Mutations in a minibinder designed against a Spirochaetaceae nucleotidyltransferase

The binder covered a mostly helical surface of a nucleotidyltransferase from Spirochaetaceae, rich in arginine and lysine and including a short stretch of loop. All structures and effects described here were computed, and none was measured in an assay.

Target sequence: MSQDLRWRQRLNSFTLSLAALDEVLERREGRPLDRVEIQALIKSFELSYETGWNLLKDWLEFQGITGISGSRDAIRKAFGLGLIRDGDTWMEMLRTRNRTAHAYNEAVAREVEEYIALRFHQTLHSLLKEMQRRESLENEAQ

Starting binder sequence: MSRKELLEELIEMAKELIEELKKKKKGEKFSKELLEEMQEFQSKLSQFISALYFQEVLSQPDDDNLSNIIDFLEDAVEELEEYLEEEQ

Here is the predicted structure of the unmutated complex.
């Protein structure tokens, strides 16, 4: 698969994952999420984070950058090149993804919910907007 | 098995899986043995890192998802090594 096709397919997957996250977050309107909804939120966050950092990697590889291994490296390089502006939140998303292994614990799940709702959702949407902008520019260049 | 020993086992399993997956040629099916090894890895990994994404990509183990599997495994190695350093 070409590198140009790869990041575009990843952007589509990221867009769909983030839309699922949005749908669950809409249910927080005026009430806390229930236990089922929290697990749906965490799942959609995990998929959004994974497709998101892979989108960073796929775009950077399309730009000719090689040797990217793992999400920490992808995030660092993306921040250094201005693809993302909030490297600290991306690193916290990584740590939070690791913590979701223990999201069967309700206190952990509630804490993760707070981070997703108050910080991560906005940062993930910032990447979506930036990548949509870059997609439009690439389409104009053919 | 101690937590440290499990982390060391998982790191070795991931590295071996990565090497096997990188040798796979376009169009080759994933062998039953390889799929079983990846599912065993996923089961043990879930104590440290959520395996929901890995489970999702394993549900369609084709050429398109091969790189996704490798990317996840490479990231998992780095994160498991961080956990191992925390163990002492």
């Amino acid at each position: 698969m070409s590198q140009d096709l790869r990041w575009r397919q990843r952007l589509n997957s990221f867009t769909l994952s983030l839309a699922a996250l949005d749908e669950v977050l809409e249910r927080r309107e005026g009430r806390p999420l229930d236990r089922v909804e929290i697990q749906a939120l965490i799942k959609s966050f995990e998929l959004s984070y994974e497709t998101g950092w892979n989108l960073l990697k796929d775009w950077l590889e399309f730009q000719g950058i090689t040797g990217i291994s793992g999400s920490r490296d992808a995030i660092r390089k993306a921040f250094g090149l201005g693809l993302i502006r909030d490297g600290d939140t991306w690193m916290e998303m990584l740590r939070t993804r690791n913590r979701t292994a223990h999201a069967y614990n309700e206190a952990v799940a509630r804490e993760v919910e707070e981070y997703i709702a108050l910080r991560f959702h906005q940062t993930l949407h910032s990447l979506l907007k930036e990548m949509q902008r870059r997609e439009s520019l690439e389409n104009e260049a053919q | 098995m101690s937590r440290k020993e499990l982390l060391e086992e998982l790191i070795e399993m991931a590295k071996e899986l990565i090497e096997e997956l990188k040798k796979k040629k376009k169009g080759e099916k994933f062998s039953k043995e390889l799929l079983e090894e990846m599912q065993e890895f996923q089961s043990k990994l879930s104590q440290f890192i959520s395996a929901l994404y890995f489970q999702e990509v394993l549900s369609q183990p084709d050429d398109d998802n091969l790189s996704n599997i490798i990317d996840f495994l490479e990231d998992a190695v780095e994160e498991l090594e961080e956990y191992l350093e925390e163990e002492q």

Each mutant was made from, and compared with, the best design so far, initially the starting binder. Mutations always refer to the binder.

I49S changed a loop isoleucine that rested against target R97. Carrying it, the binder was predicted to attach much less firmly. No reliable pose emerged, perhaps because serine is too small and polar to cover the arginine's hydrocarbon stem.

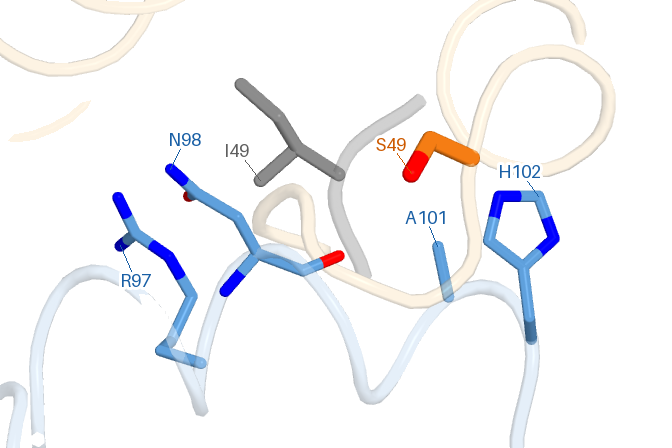
I49S overlaid on the earlier pose near target R97 and A101, with the old side chain gray, the new one orange and target residues blue. Here and below, any dashes link polar atoms that lie close in one sampled model; a bond that most other predictions lack is treated as absent in the text.

F72Y added a hydroxyl to a helix 4 ring lying against target E50. The mutation was computed to be roughly affinity-neutral and was not kept. Tyrosine preserved the contact, suggesting that the ring mattered more than its tip. Binder E56 also gained a salt bridge to target K43, without evident benefit.

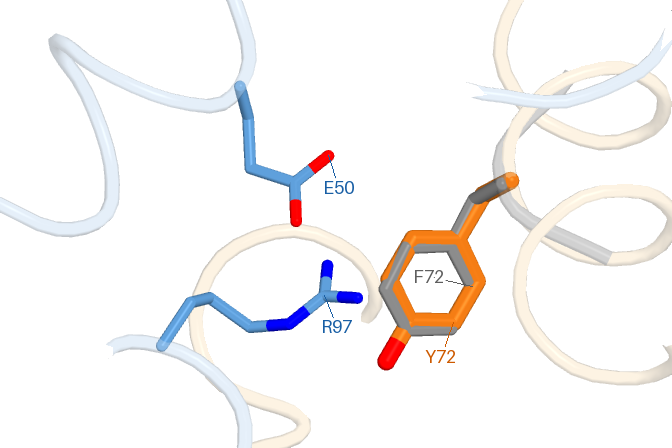
F72Y beside target E50 and R97.

E82Y replaced a helix 4 glutamate that only grazed target R72. Predicted affinity was far lower. The complex could not be modelled with confidence; losing a negative charge near the arginine, or adding bulk, may have been responsible.

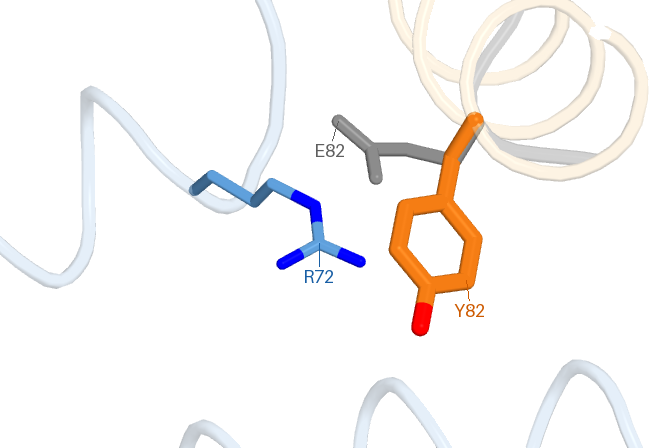
E82Y overlaid on the earlier pose beside target R72.

D71T altered a helix 4 aspartate that formed salt bridges with target R6 and K57, though it also lay near the like-charged D58. The mutant was expected to hold the target far more weakly. Its placement was uncertain, plausibly because neutral threonine cannot pair with those positive charges.

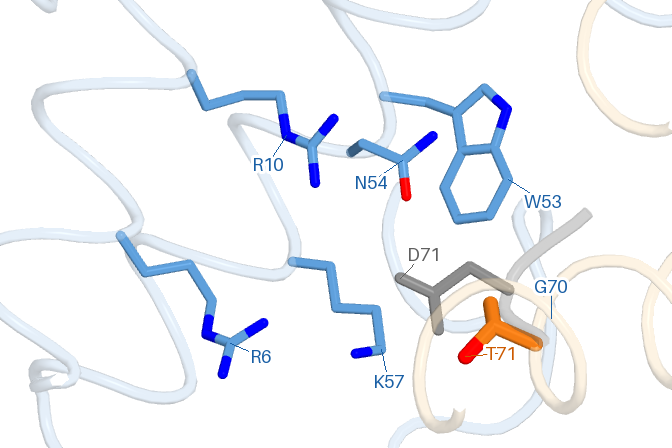
D71T among target R6, R10, N54 and K57.

L52W enlarged a helix 3 leucine nestled against target K43 and E46. The prediction classed it as strongly affinity-reducing. No dependable arrangement was found, and the large indole may not have fitted the space leucine occupied.

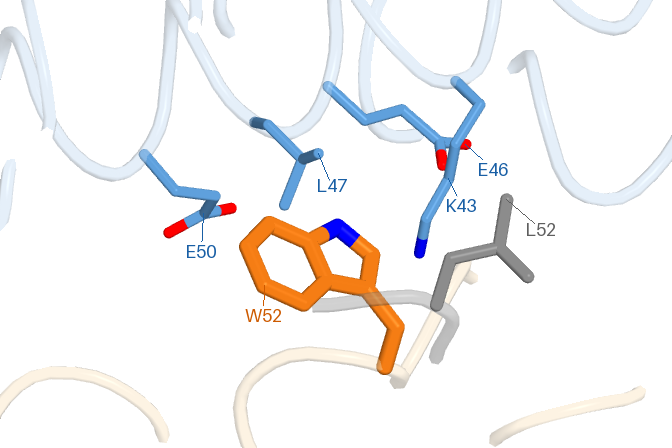
L52W near target K43, E46, L47 and E50.

S46K lengthened a helix 2 serine in marginal contact with target A101. Modelled affinity fell sharply, and the binding mode was unresolved. Another positive charge may suit this basic surface poorly, but the slight original contact does not explain the result.

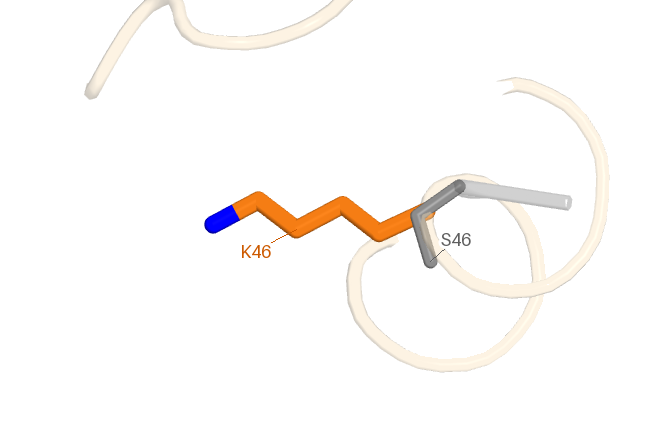
S46K overlaid on the earlier pose, with no target residue close enough to draw.

E74D shortened a helix 4 glutamate that brushed target S69. With it, the binder was predicted to attach much less firmly. The pose became uncertain although the charge was retained. Aspartate's weaker preference for helices is one possible cause.

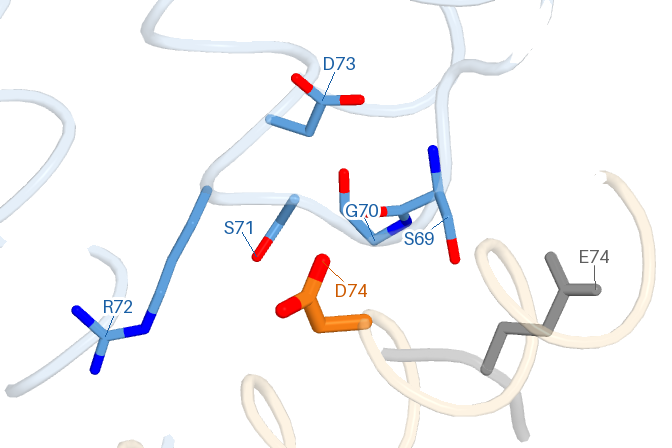
E74D overlaid on the earlier pose near target S69, G70 and S71.

L52M exchanged the leucine against target K43 and E46 for a flexible, unbranched side chain. It was computed to be strongly affinity-reducing and gave no trustworthy pose. Together with L52W, this suggested a need for leucine's compact, branched shape beyond hydrophobicity alone.

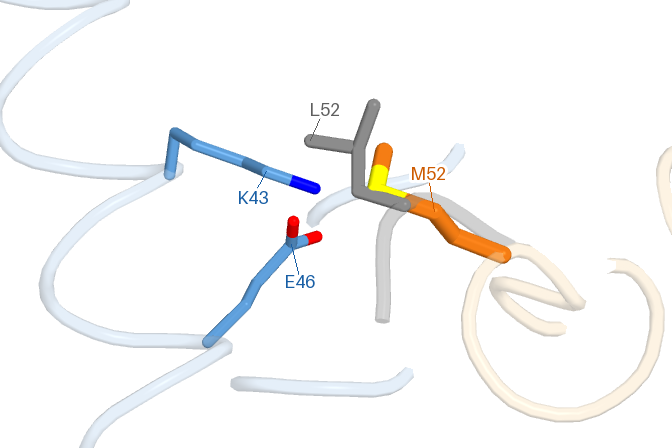
L52M beside target K43 and E46.

D64L replaced a helix 4 aspartate touching target M1. Predicted affinity was far below that of the best design so far. The model could not place the binder securely. The lone contact offers little explanation, although negative charge near the start of a helix often stabilizes it.

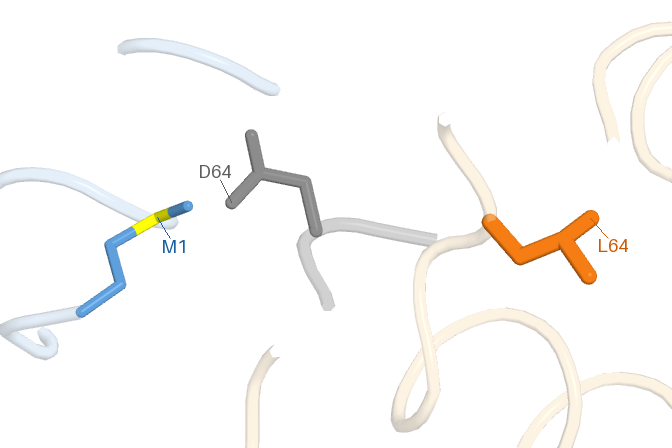
D64L overlaid on the earlier pose beside target M1.

E78Q neutralized a helix 4 glutamate that scarcely reached target loop residues S69 and G70. The mutant was predicted to attach more firmly and became the best design so far. Q78 hydrogen-bonded to both the backbone and the side chain of S69. An amide can donate hydrogen bonds as well as accept them, which probably suited this loop better than a carboxylate did.

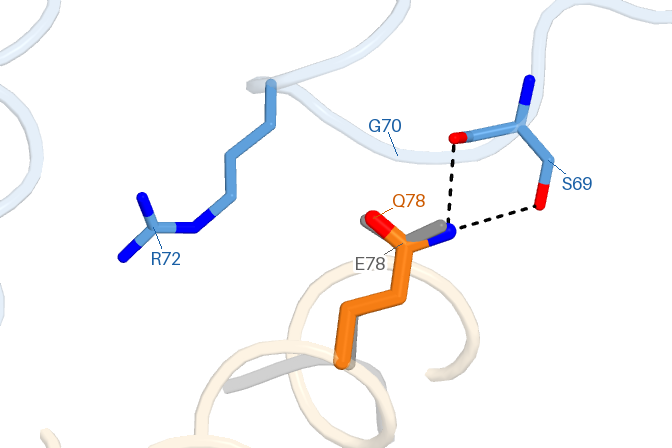
E78Q beside target S69, G70 and R72.

E74S, made on the E78Q background, trimmed the glutamate that lightly touched target S69. Its computed effect was a large loss of affinity, with no convincing pose. Both aspartate and serine are shorter and less helix-favoring than glutamate, so reach or helix stability may matter here; the contacts could not settle this.

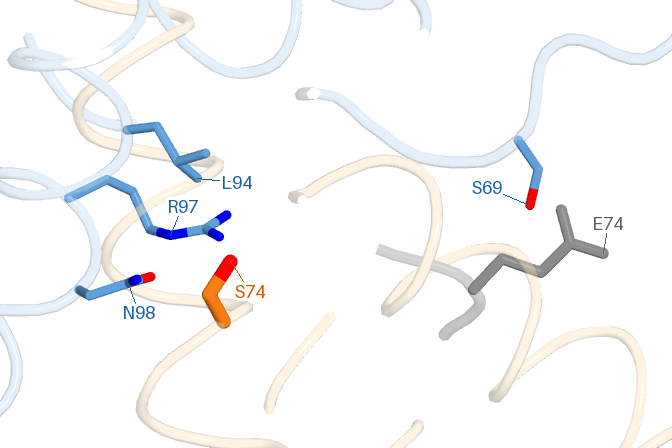
E74S overlaid on the earlier pose, with target S69, L94, R97 and N98.

E82P put proline in place of the glutamate at the edge of target R72. Modelled affinity was much lower, and the binder's position was indeterminate. Like tyrosine, proline removed the negative charge, and it may also have distorted helix 4.

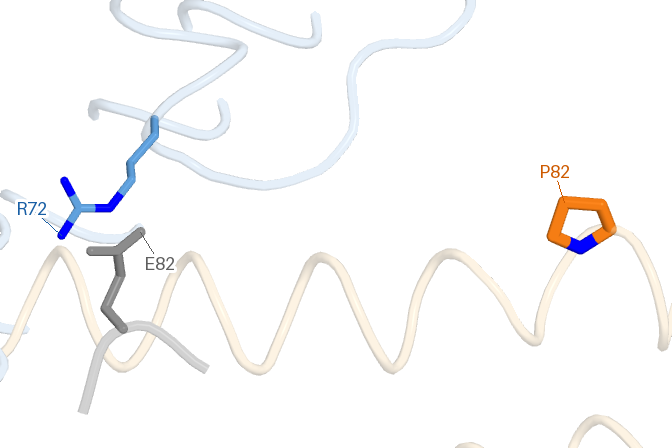
E82P overlaid on the earlier pose beside target R72.

E79L replaced a helix 4 glutamate that formed a salt bridge with target R72, hydrogen-bonded to N98 and lay against L94. The binder was expected to attach far less firmly. Leucine retained only the L94 contact. Binder E82 took over the salt bridge and binder Y83 the hydrogen bond, but these apparently could not replace one side chain linking both sites.

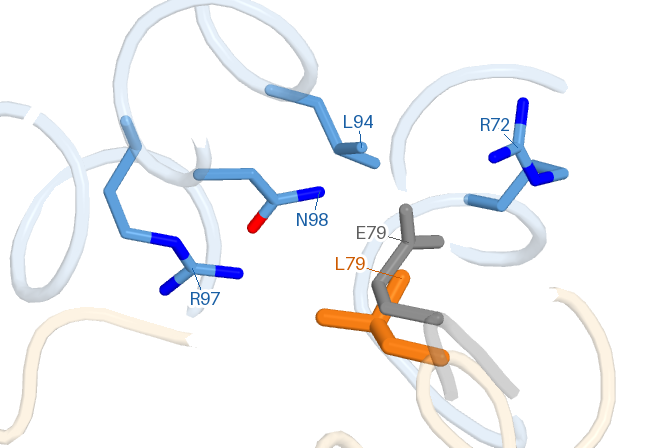
E79L among target R72, L94, R97 and N98.

Q47E introduced a charge at a helix 2 glutamine that skimmed target A101 and H102. It was predicted to be about affinity-neutral and was set aside. E47 remained in faint contact with H102, probably too peripheral to matter. Binder E79 lost its close packing against target R72.

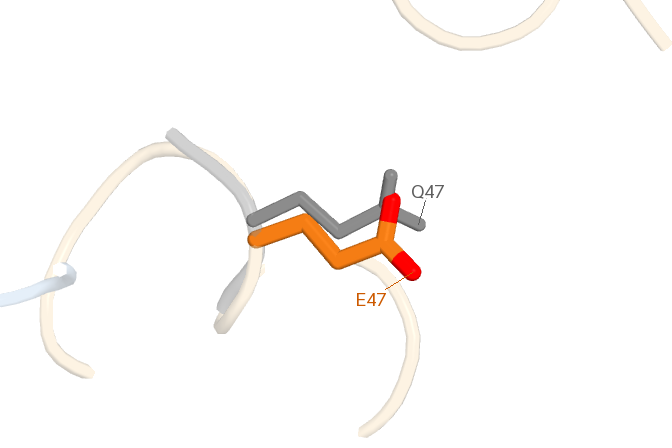
Q47E, with no target residue close enough to draw.

S50Y enlarged a loop serine that hydrogen-bonded to target E46 and sat against T100. Computed affinity dropped steeply. No credible pose was obtained; the ring probably crowded the site and moved the hydroxyl out of bonding position.

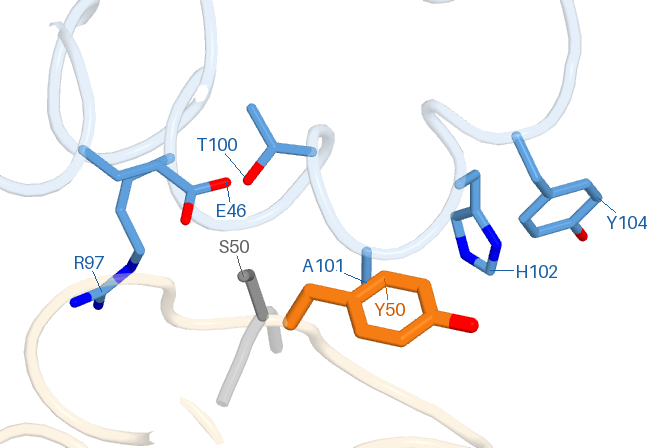
S50Y overlaid on the earlier pose near target E46, R97, T100 and A101.

E82D shortened the glutamate bordering target R72. This mutant was predicted to attach about as firmly as the best design so far and was not adopted. D82 formed a salt bridge with R72, while binder E79 no longer packed against that arginine, so the changes may have cancelled. Of the replacements at position 82, only the acidic one was tolerated, suggesting that charge mattered more than length.

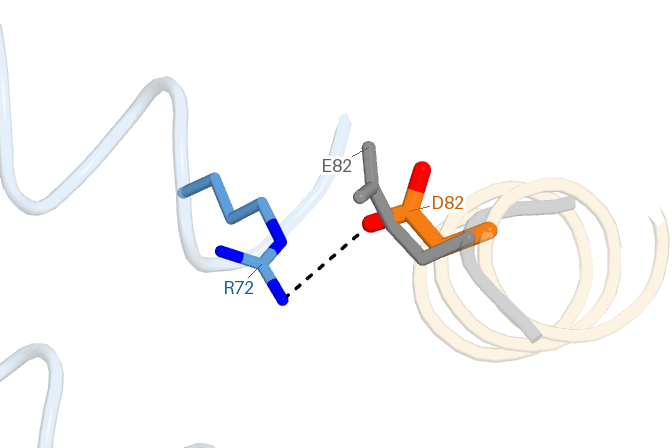
E82D beside target R72.

N68D added a charge at a helix 4 asparagine that hydrogen-bonded to target R10. It was computed to be affinity-enhancing and joined E78Q in the best design so far. D68 formed salt bridges with target R6 and R10. Placing a carboxylate by these arginines with little change in shape likely outweighed the packing lost between binder S50, Y53 and E79 and target T100, L47 and R72, respectively.

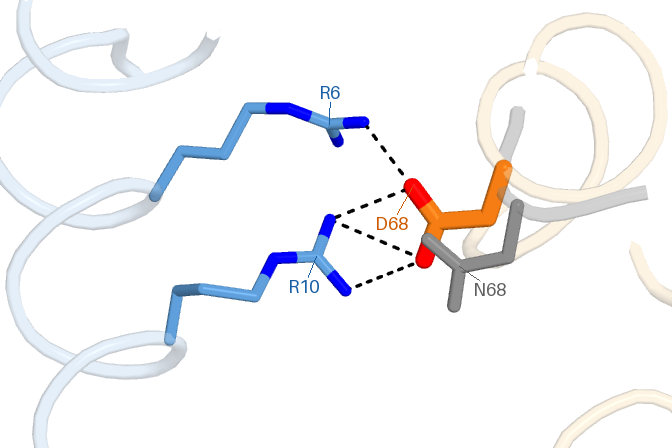
N68D beside target R6 and R10.

L35I changed a helix 2 leucine that had no persistent contact with the target. Predicted affinity was lower, and the mutation was dropped. I35 made no lasting contact either, but the salt bridge from binder E56 to target K43 disappeared. The effect was presumably indirect, perhaps through altered packing of the binder's helices.

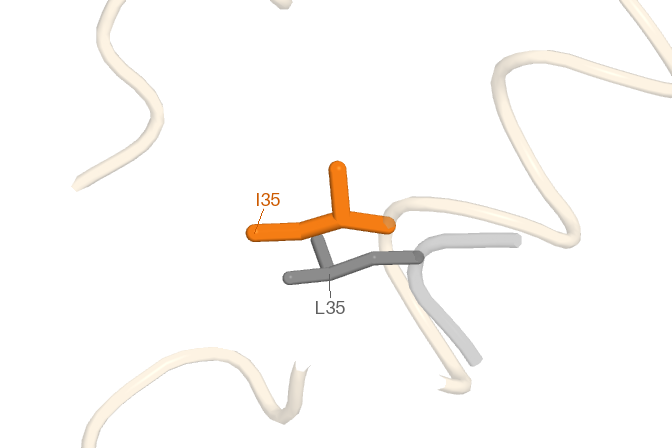
L35I, with no target residue close enough to draw.

The best design overall was N68D/E78Q, with a confidently modelled interface and a predicted affinity far above that of the starting binder.

Final binder sequence: MSRKELLEELIEMAKELIEELKKKKKGEKFSKELLEEMQEFQSKLSQFISALYFQEVLSQPDDDNLSDIIDFLEDAVQELEEYLEEEQ

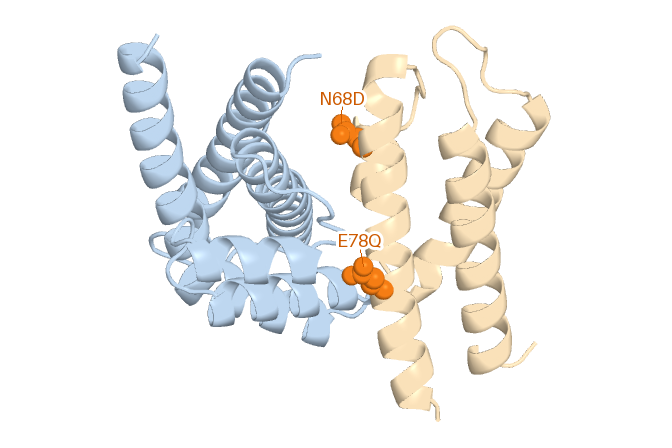
The final complex, with the target pale blue, the binder pale orange and the side chains changed by N68D/E78Q as orange spheres.

The predictions favored a largely acidic helix 4 facing the target's basic residues: D68 at R6 and R10, D71 at K57, E79 at R72 and N98, and either acid at position 82 near R72. Binder D75, which was never varied, paired with target R97 and hydrogen-bonded to S71. At target S69, a neutral amide at binder position 78 was preferred to an acid.

Elsewhere the predictions favored close fit: binder I49 against target R97, a small hydrogen-bonding S50 at E46, L52 against K43 and E46, and phenylalanine or tyrosine at position 72 by E50. They argued against removing the acids at binder positions 64, 71, 79 and 82, shrinking I49, enlarging S50 or reshaping L52. Sparse contact did not make a position free to change, and the predictions also favored keeping binder L35, S46 and E74.